# Mutating a minibinder against a NifU family Fe-S cluster assembly protein

The target is a SUF system NifU family Fe-S cluster assembly protein from Gemmatimonadota, or possibly one domain of it: MAGMDEMYQTLIIEHDRSPRNFKRLDAPTHHAEGRNPLCGDEVSLDLVVDAEGRITDVGFQGQGCAVSRASSSMMTTAIKGKTIPEAMALFDGFHAMLTGQPGDLDGLGKLVAFKGLSVYPMRVKCATMVWHVLKEALNPGT

The starting design is a 68-residue minibinder: GRERHREIFSELFNAVLAGPPRQGMSKDEMRALAARLAADDPEYRAKVERVLDRNRRPDLLFLYDLLQ

This is the structural model for those sequences.
């Protein structure tokens, strides 16, 4: 019990300290930006989506709290190689987990590390911001 | 012991999460919390205070140093 919580907490801290895909892409096919007006967190997201609809490269930049940066790092890792529908399914599952909705946690992999945030509404917004930016990047104007 | 230190770590982690993003708890608030949680372990309390003194913010990065 305590060991499992520690593993999840440590994973979040590691991704905050050493974020993956923390970069701009030279030739992105998709881009979006977002800001959390409550705390001033900002994130930008670059994607390369190939002709088959697969996300082949991802980069993010931004300034934010530890949760925002960890979520961005873990999201970009999880969606690389996925199709757009698969990436949106990950977001649906992640969002359901954080809002207490029923869902299959097995498909989330390491993203389950964020499950305990559901009791901290400000942190739920921190964790989900980059996922909303992903949705905007993939479906602009929607 | 190790299990108790992990329990204290988890409570400190959750206290950071309960506070405002980016600014988090003040150092004084975190120091007071650590003093309460580690009241029976003055060596661990001293470690927490040393890590707090080295960090500009009591965000999750200071907790990473505490794991060391």
């Amino acid at each position: 019990m305590a060991g499992m919580d520690e593993m999840y907490q440590t994973l979040i801290i590691e991704h905050d300290r050493s974020p993956r895909n923390f970069k701009r892409l030279d030739a992105p096919t998709h881009h979006a930006e977002g800001r959390n007006p409550l705390c001033g967190d900002e994130v930008s997201l670059d994607l390369v989506v190939d002709a088959e609809g697969r996300i082949t490269d991802v980069g993010f930049q931004g300034q934010g709290c530890a949760v925002s940066r960890a979520s961005s790092s873990m999201m970009t890792t999880a969606i690389k190689g996925k199709t757009i529908p698969e990436a949106m399914a990950l977001f649906d599952g992640f969002h359901a987990m954080l809002t207490g909705q029923p869902g299959d946690l097995d498909g989330l992999g390491k993203l389950v590390a964020f499950k305990g945030l559901s009791v901290y509404p400000m942190r739920v917004k921190c964790a989900t911001m980059v996922w909303h930016v992903l949705k905007e990047a993939l479906n602009p104007g929607t | 012991g190790r299990e108790r230190h992990r329990e204290i770590f988890s409570e400190l982690f959750n206290a950071v999460l309960a506070g405002p993003p980016r600014q988090g708890m003040s150092k004084d608030e975190m120091r007071a919390l650590a003093a309460r949680l580690a009241a029976d372990d003055p060596e661990y309390r001293a470690k927490v205070e040393r890590v707090l003194d080295r960090n500009r913010r009591p965000d999750l990065l200071f907790l990473y140093d505490l794991l060391q």

The site has two neighboring parts. One is a target helix carrying Glu6, Gln9, Thr10, Ile12, Ile13 and Arg17, which meets the binder's first and fourth helices. The other includes target Cys39, Cys65, Tyr120, Met122, Arg123 and Cys126, and receives the end of the binder's first helix and the loop after it.

Nothing here has been measured: every structure and outcome is a computed prediction. Each variant is made from, and compared with, the best design so far, called the parent.

## L17F

Binder Leu17, late in the first helix, rests against target Leu117, Tyr120 and Arg123, and its backbone hydrogen bonds to that arginine. With phenylalanine here, predicted binding is reduced. No reliable pose emerges, but the ring may be too bulky for the space among those side chains.

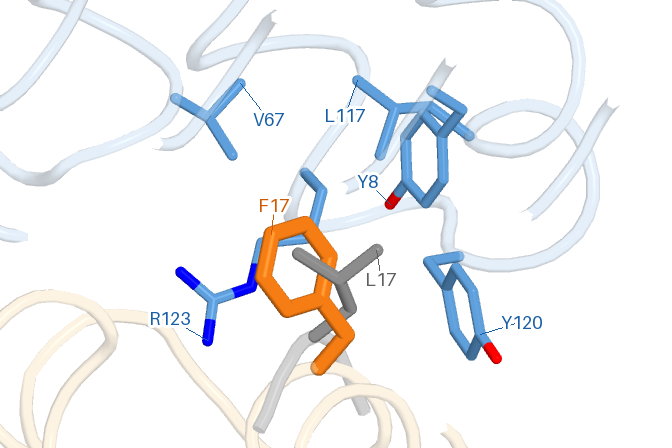
L17F, with the old side chain in gray, the new one in orange, and target residues including Leu117, Tyr120 and Arg123 in blue. Each close-up shows one of several predicted models, with close polar atoms joined by dashes; the discussion ignores those that don't recur across predictions.

## H5R + F13L + R22V

Binder His5 has no lasting target contact, Phe13 lies across target Gln9, Ile12 and Ile13, and the loop's Arg22 touches target Gly64 and Cys65. The variant is a much poorer predicted binder, and its placement is uncertain. Shrinking two contacting side chains is a plausible cause, though their effects cannot be separated.

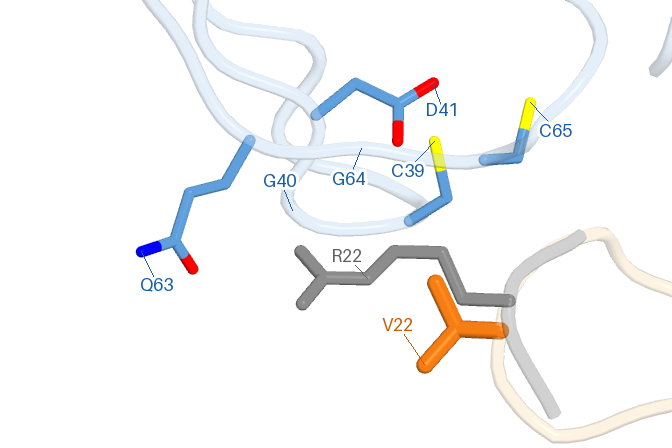
R22V near target Cys39, Asp41, Gly64 and Cys65.

## R6K

In the binder's first helix, Arg6 leans on target Glu6 and forms a salt bridge with it. Lysine leaves predicted binding essentially unchanged, so the parent stays. Lys6 still touches the glutamate but lacks the salt bridge, suggesting that this particular pairing contributes little.

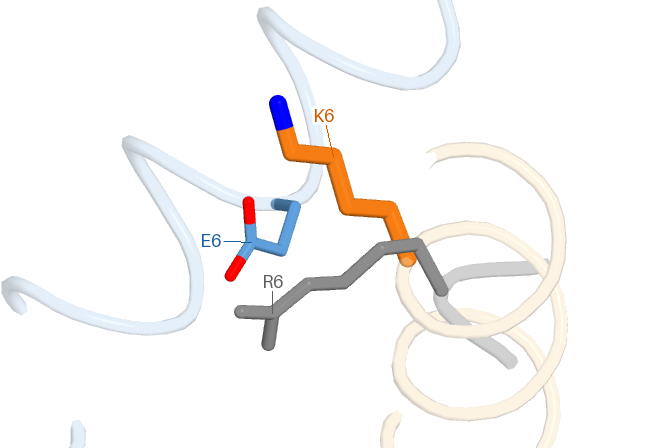
R6K beside target Glu6.

## F13L + N14M + L67Q

Binder Phe13 covers target Gln9, Ile12 and Ile13, while Asn14 only grazes target Gln9 and Tyr120. Leu67, in the fourth helix, meets target Thr10. Predicted affinity is far lower, with no dependable pose. F13L is again involved, which casts suspicion on the loss of the ring without isolating it.

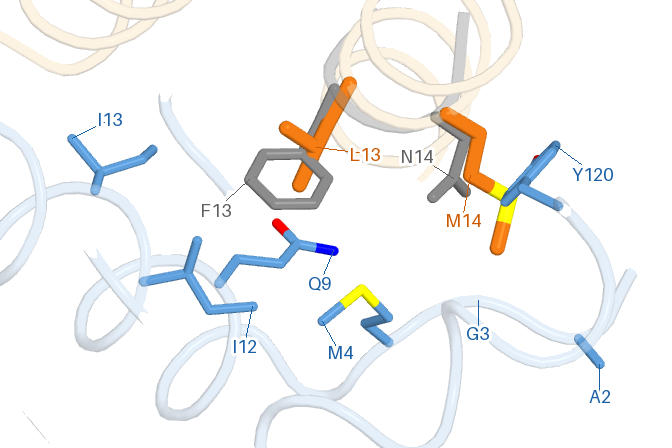
F13L and N14M with target Gln9, Ile12, Ile13 and Tyr120.

## F13L + G19H + L60F

Alongside the mutation of binder Phe13, this variant replaces Gly19, a loop residue whose backbone hydrogen bonds to target Arg123, and Leu60, which reaches from the fourth helix to target Ile13 and Ala66. Predicted binding is reduced, and the new contacts are too uncertain to read. Leucine may again cover too little of the target helix, though the other mutations could contribute.

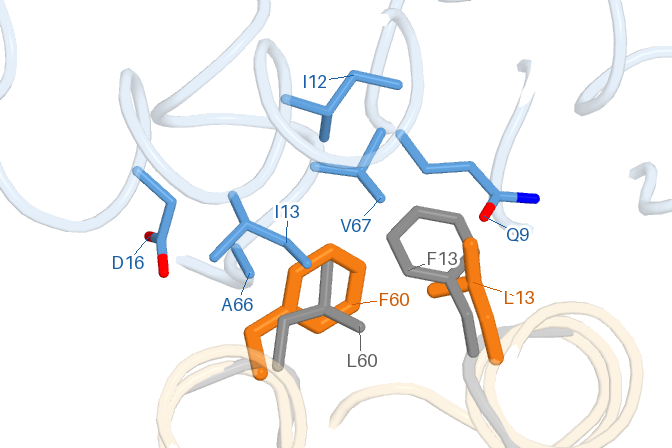
L60F and F13L with target Ile12, Ile13, Ala66 and Val67.

## A18D + P21E

Binder Ala18 sits against target Tyr120, and the loop's Pro21 nestles among target Cys39, Cys65, Met122, Arg123 and Cys126. The result is a poorer predicted binder without a settled pose. Both mutations bring carboxylates to largely nonpolar surfaces, where shedding their water is probably costly.

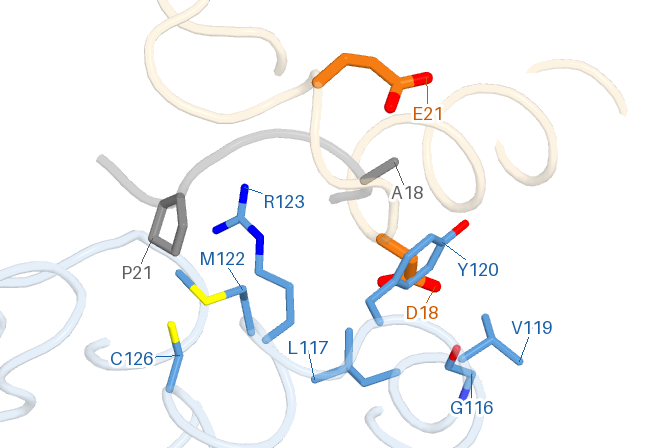
P21E and A18D, overlaid on the parent's pose, near target Tyr120, Met122, Arg123 and Cys126.

## G19A + L61F + Y64Q

Binder Gly19 bonds to target Arg123 through its backbone. On the fourth helix, Leu61 touches target Arg17, and Tyr64 touches target Ile13 and Arg17. Predicted affinity is about the same, and the parent is kept.

Ala19 preserves the backbone bond and Phe61 still meets target Arg17, while Gln64 retains only target Ile13. Binder Arg22 shifts from target Cys65 to Cys39. These positions appear to allow some variety, unless gains and losses are cancelling.

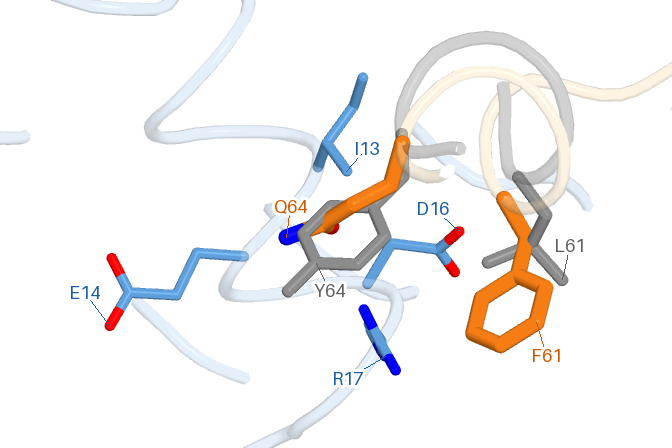
Y64Q and L61F with target Ile13, Asp16 and Arg17.

## G19Q + L60F

In the parent, Gly19 holds target Arg123 by a backbone hydrogen bond, and Leu60 spans target Ile13 and Ala66. Predicted binding is improved, and this variant becomes the parent.

Gln19 keeps the bond, while Phe60 rests on target Ala66 and gives up Ile13. Binder Arg22 leaves target Cys65 for Cys39, touching it and hydrogen bonding to its backbone. The larger nonpolar side chain or an adjusted loop could explain the gain. L60F also appeared in a poorer variant, so its companions seem to matter.

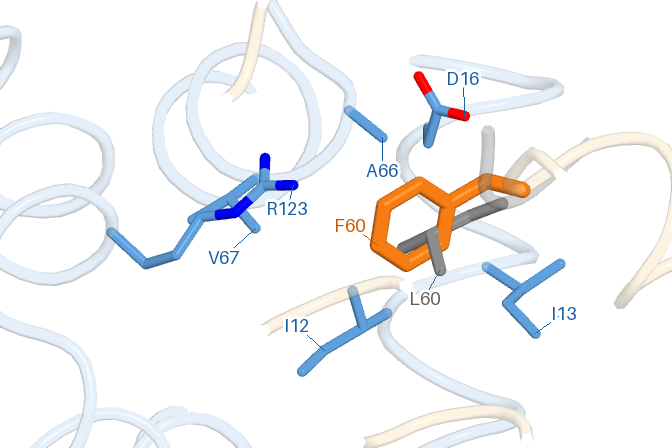
L60F among target Ile13, Asp16, Ala66 and Val67.

## P21W

Binder Pro21 now fits against target Cys39, Cys65, Met122 and Arg123. Tryptophan makes predicted affinity much lower. Trp21 reaches only the cysteines, and binder Arg22 loses its hold on target Cys39. Hydrophobicity alone seems insufficient here: proline's compact ring may both fit the hollow and shape the loop.

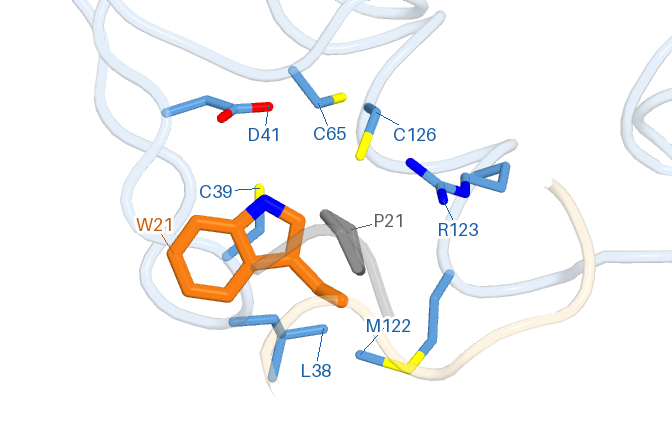
P21W with target Cys39, Cys65, Met122 and Arg123.

## A18P

At the end of the binder's first helix, Ala18 contacts target Tyr120. Predicted binding is sharply reduced by proline, and no trustworthy pose remains. Proline lacks the backbone NH used in helical hydrogen bonds, so it probably distorts the turn that presents binder Val16 and Leu17 to target Arg123.

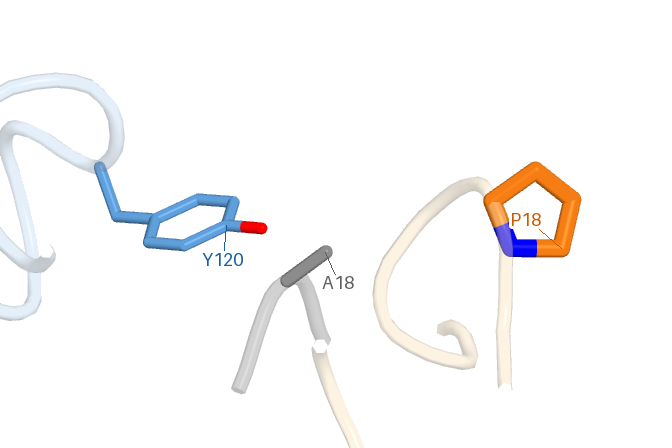
A18P, overlaid on the parent's pose, beside target Tyr120.

## A18G + L61T + Y64R

Binder Ala18 meets target Tyr120, Leu61 meets target Arg17, and Tyr64 lies on target Ile13 and Arg17. This is a far poorer predicted binder, with no clear placement. Glycine and threonine could loosen their helices, and Arg64 could repel target Arg17, but no single mutation can be blamed.

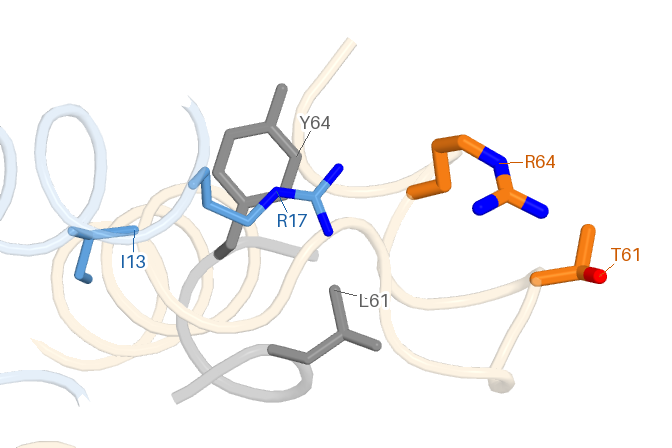
Y64R and L61T, overlaid on the parent's pose, near target Ile13 and Arg17.

## F13W + R56P + L67R

In this parent, Phe13 touches target Gln9 and Ile13, Leu67 touches target Thr10, and the loop residue Arg56 has no consistent partner on the target. Predicted affinity is much higher, and all three mutations carry forward.

Trp13 adds target Ile12 to the phenylalanine's contacts, and Arg67 hydrogen bonds to target Gln9 and Thr10. Binder Arg22 gains a salt bridge to target Asp41 and stops packing against Cys39. A broader ring over the isoleucines and a polar partner for polar residues both make chemical sense, and Pro56 might stiffen its loop. The credit belongs to the set.

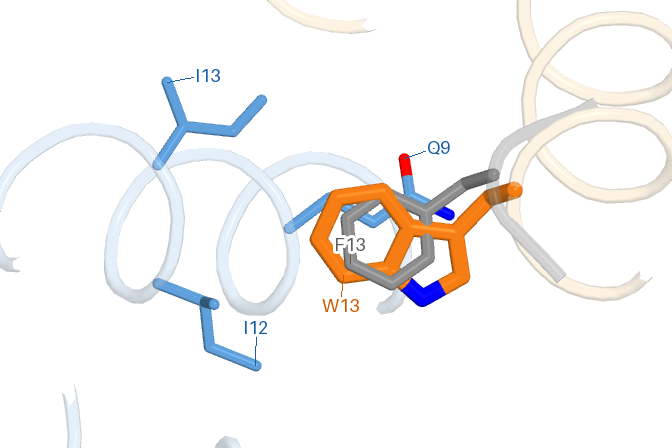
F13W against target Gln9, Ile12 and Ile13.

## R6Q + L17V

Binder Arg6 pairs with target Glu6, and Leu17 sits among target Leu117, Tyr120 and Arg123. Predicted binding is effectively unchanged, so neither mutation is kept.

Gln6 touches target Ala2 and Glu6 and hydrogen bonds to target Gln9. Val17 no longer packs against the arginine but keeps its backbone bond and other contacts. The salt bridge again looks replaceable, and position 17 seems to accept a smaller side chain more readily than a larger one.

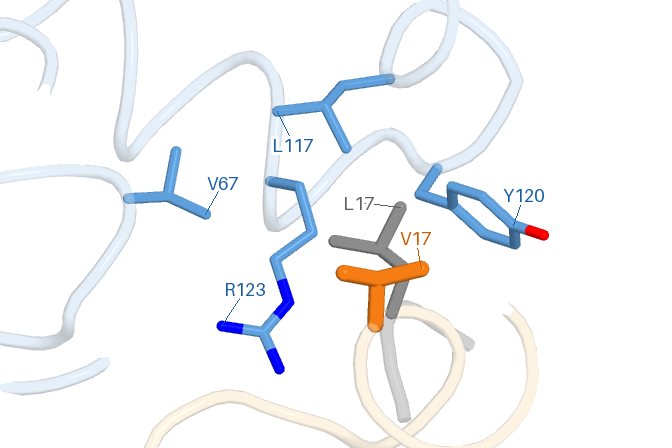
L17V with target Val67, Leu117, Tyr120 and Arg123.

## R2K + V16A + P21G

Binder Arg2 makes no persistent contact, Val16 bonds through its backbone to target Arg123, and Pro21 fills the hollow by target Met122 and the cysteines. Predicted affinity is far lower, and the pose is unresolved. Glycine removes both proline's contact surface and its rigidity, making P21G the likeliest cause, though V16A may add to it.

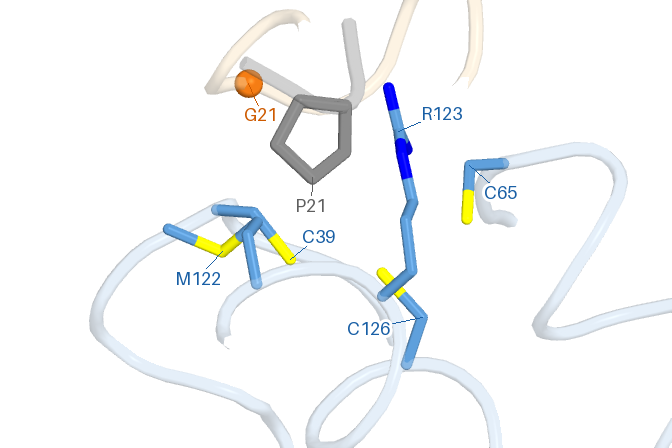
P21G with target Cys39, Cys65, Met122, Arg123 and Cys126.

## Y64D

Binder Tyr64 lies along target Ile13 and Arg17. With aspartate, predicted binding is greatly reduced.

Yet Asp64 still touches the isoleucine and gains a salt bridge to the arginine. Binder Arg67 meanwhile settles against target Thr10 and loses its hydrogen bond to Gln9. Since glutamine was tolerated at position 64 in an earlier combination, the missing ring is an incomplete explanation. A short, charged side chain beside an isoleucine may cost more than the salt bridge returns.

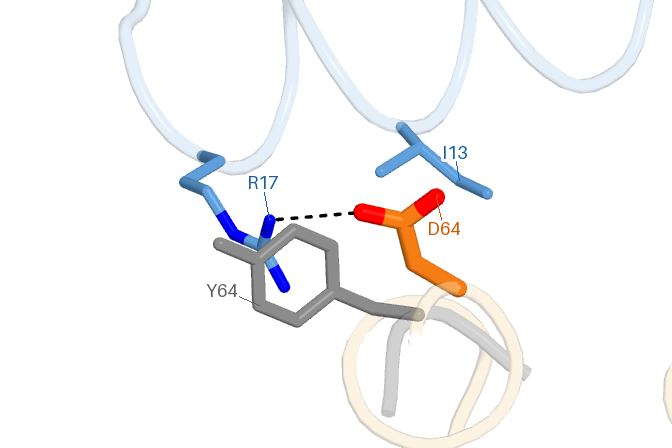
Y64D beside target Ile13 and Arg17.

## F60Y

Binder Phe60 rests on target Ala66 and Val67, and tyrosine adds a hydroxyl to its ring. The variant is a much poorer predicted binder. Tyr60 leaves both residues and touches target Asp16 instead, probably because the nonpolar patch cannot accommodate the hydroxyl.

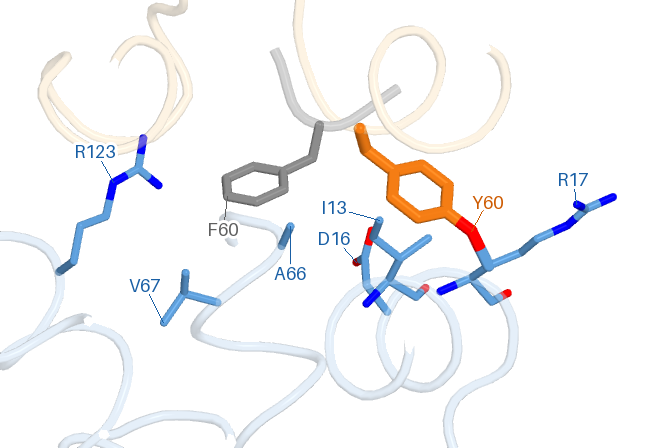
F60Y with target Asp16, Ala66 and Val67.

## F60H + R67Q

On the binder's fourth helix, Phe60 covers target Ala66 and Val67, while Arg67 hydrogen bonds to target Gln9 and Thr10. Predicted binding is strongly reduced, leaving no convincing pose. Histidine, like tyrosine, may be too polar for position 60, and glutamine may lack arginine's reach at 67.

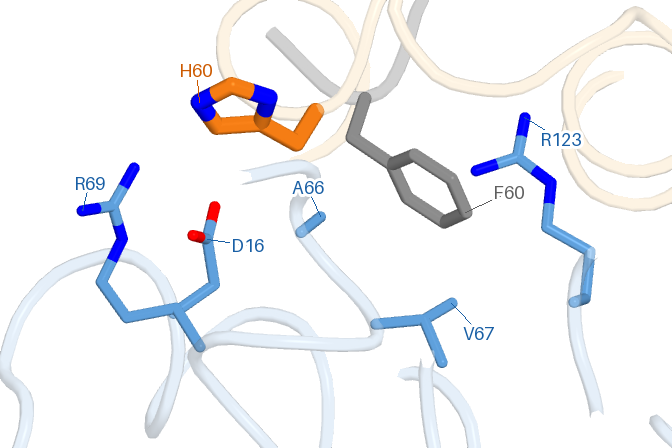
F60H near target Asp16, Ala66, Val67 and Arg69.

## S10E + L61V

Binder Ser10, in the first helix, hydrogen bonds to target Gln9, and Leu61 now just brushes target Arg17. Predicted affinity is much lower.

Glu10 keeps the hydrogen bond but puts its negative charge near target Asp5, and binder Arg6 stops packing against target Glu6. Val61 remains marginal at the interface. Charge repulsion is the likelier explanation, though valine could also weaken its helix.

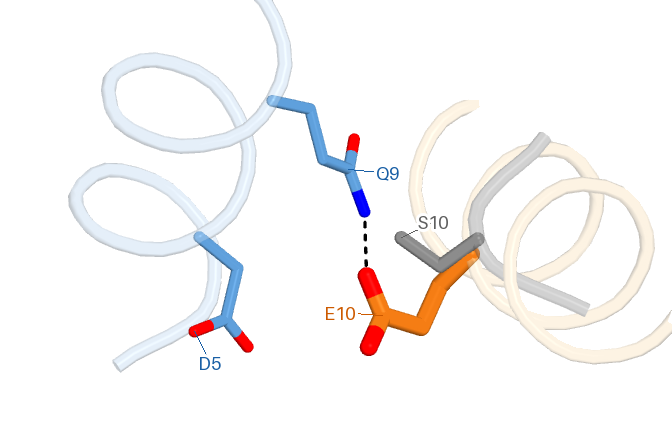
S10E with target Asp5 and Gln9.

## G1S

Gly1, at the binder's N-terminus, has no sustained contact with the target. Serine gives a better predicted binder and is kept. Ser1 has no regular target partner either, although binder Arg22 regains its packing against target Cys39. The contacts do not explain how this mutation helps.

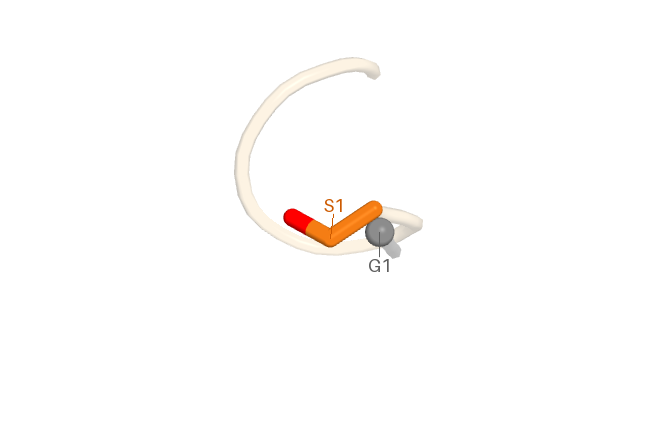
G1S, with no target residue close enough to draw.

## The final design

The best design carries G1S + F13W + G19Q + R56P + L60F + L67R, and its predicted affinity is far higher than the starting design's, with a confidently modelled interface.

Its sequence is: SRERHREIFSELWNAVLAQPPRQGMSKDEMRALAARLAADDPEYRAKVERVLDRNPRPDFLFLYDLRQ

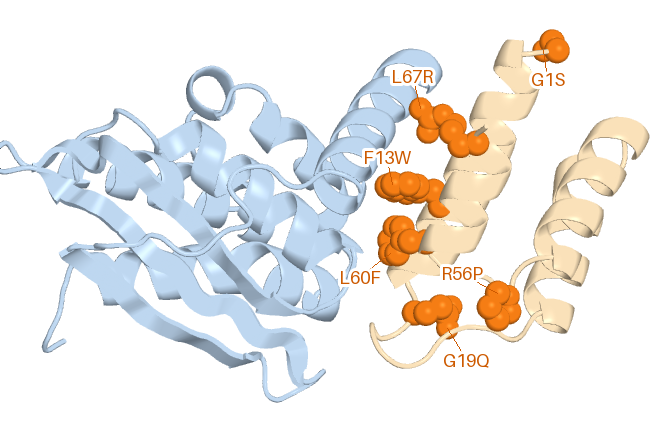
The final complex, with the target pale blue, the binder pale orange, and side chains that differ from the start as orange spheres.

## What this target wants from a binder

Along the target helix, the predictions favor a large aromatic at binder position 13, covering target Gln9, Ile12 and Ile13, and a long hydrogen bond donor at 67, where the final arginine reaches target Glu6, Gln9 and Thr10. Both preferences rest on combined mutations. Binder position 60 suits a nonpolar side chain such as phenylalanine against target Ala66. Position 64 suits an uncharged one, with the final tyrosine lying on target Ile13 and Arg17 and hydrogen bonding to Asp16.

Around target Arg123, the predictions favor preserving shape. Binder residues 16, 17 and 19 hold that arginine through their backbones, supported by a modest aliphatic side chain at 17 and alanine at 18. Binder Pro21 fits against target Met122 and the nearby cysteines, and Arg22 engages target Cys39. Binder positions 6 and 19 accept several side chains.

The predictions argue against shrinking binder position 13, placing a bulky ring at 17, disrupting the helix at 18, replacing Pro21 or using a polar ring at 60. They also disfavor acidic residues at 10 and 64, even when the latter forms a new salt bridge.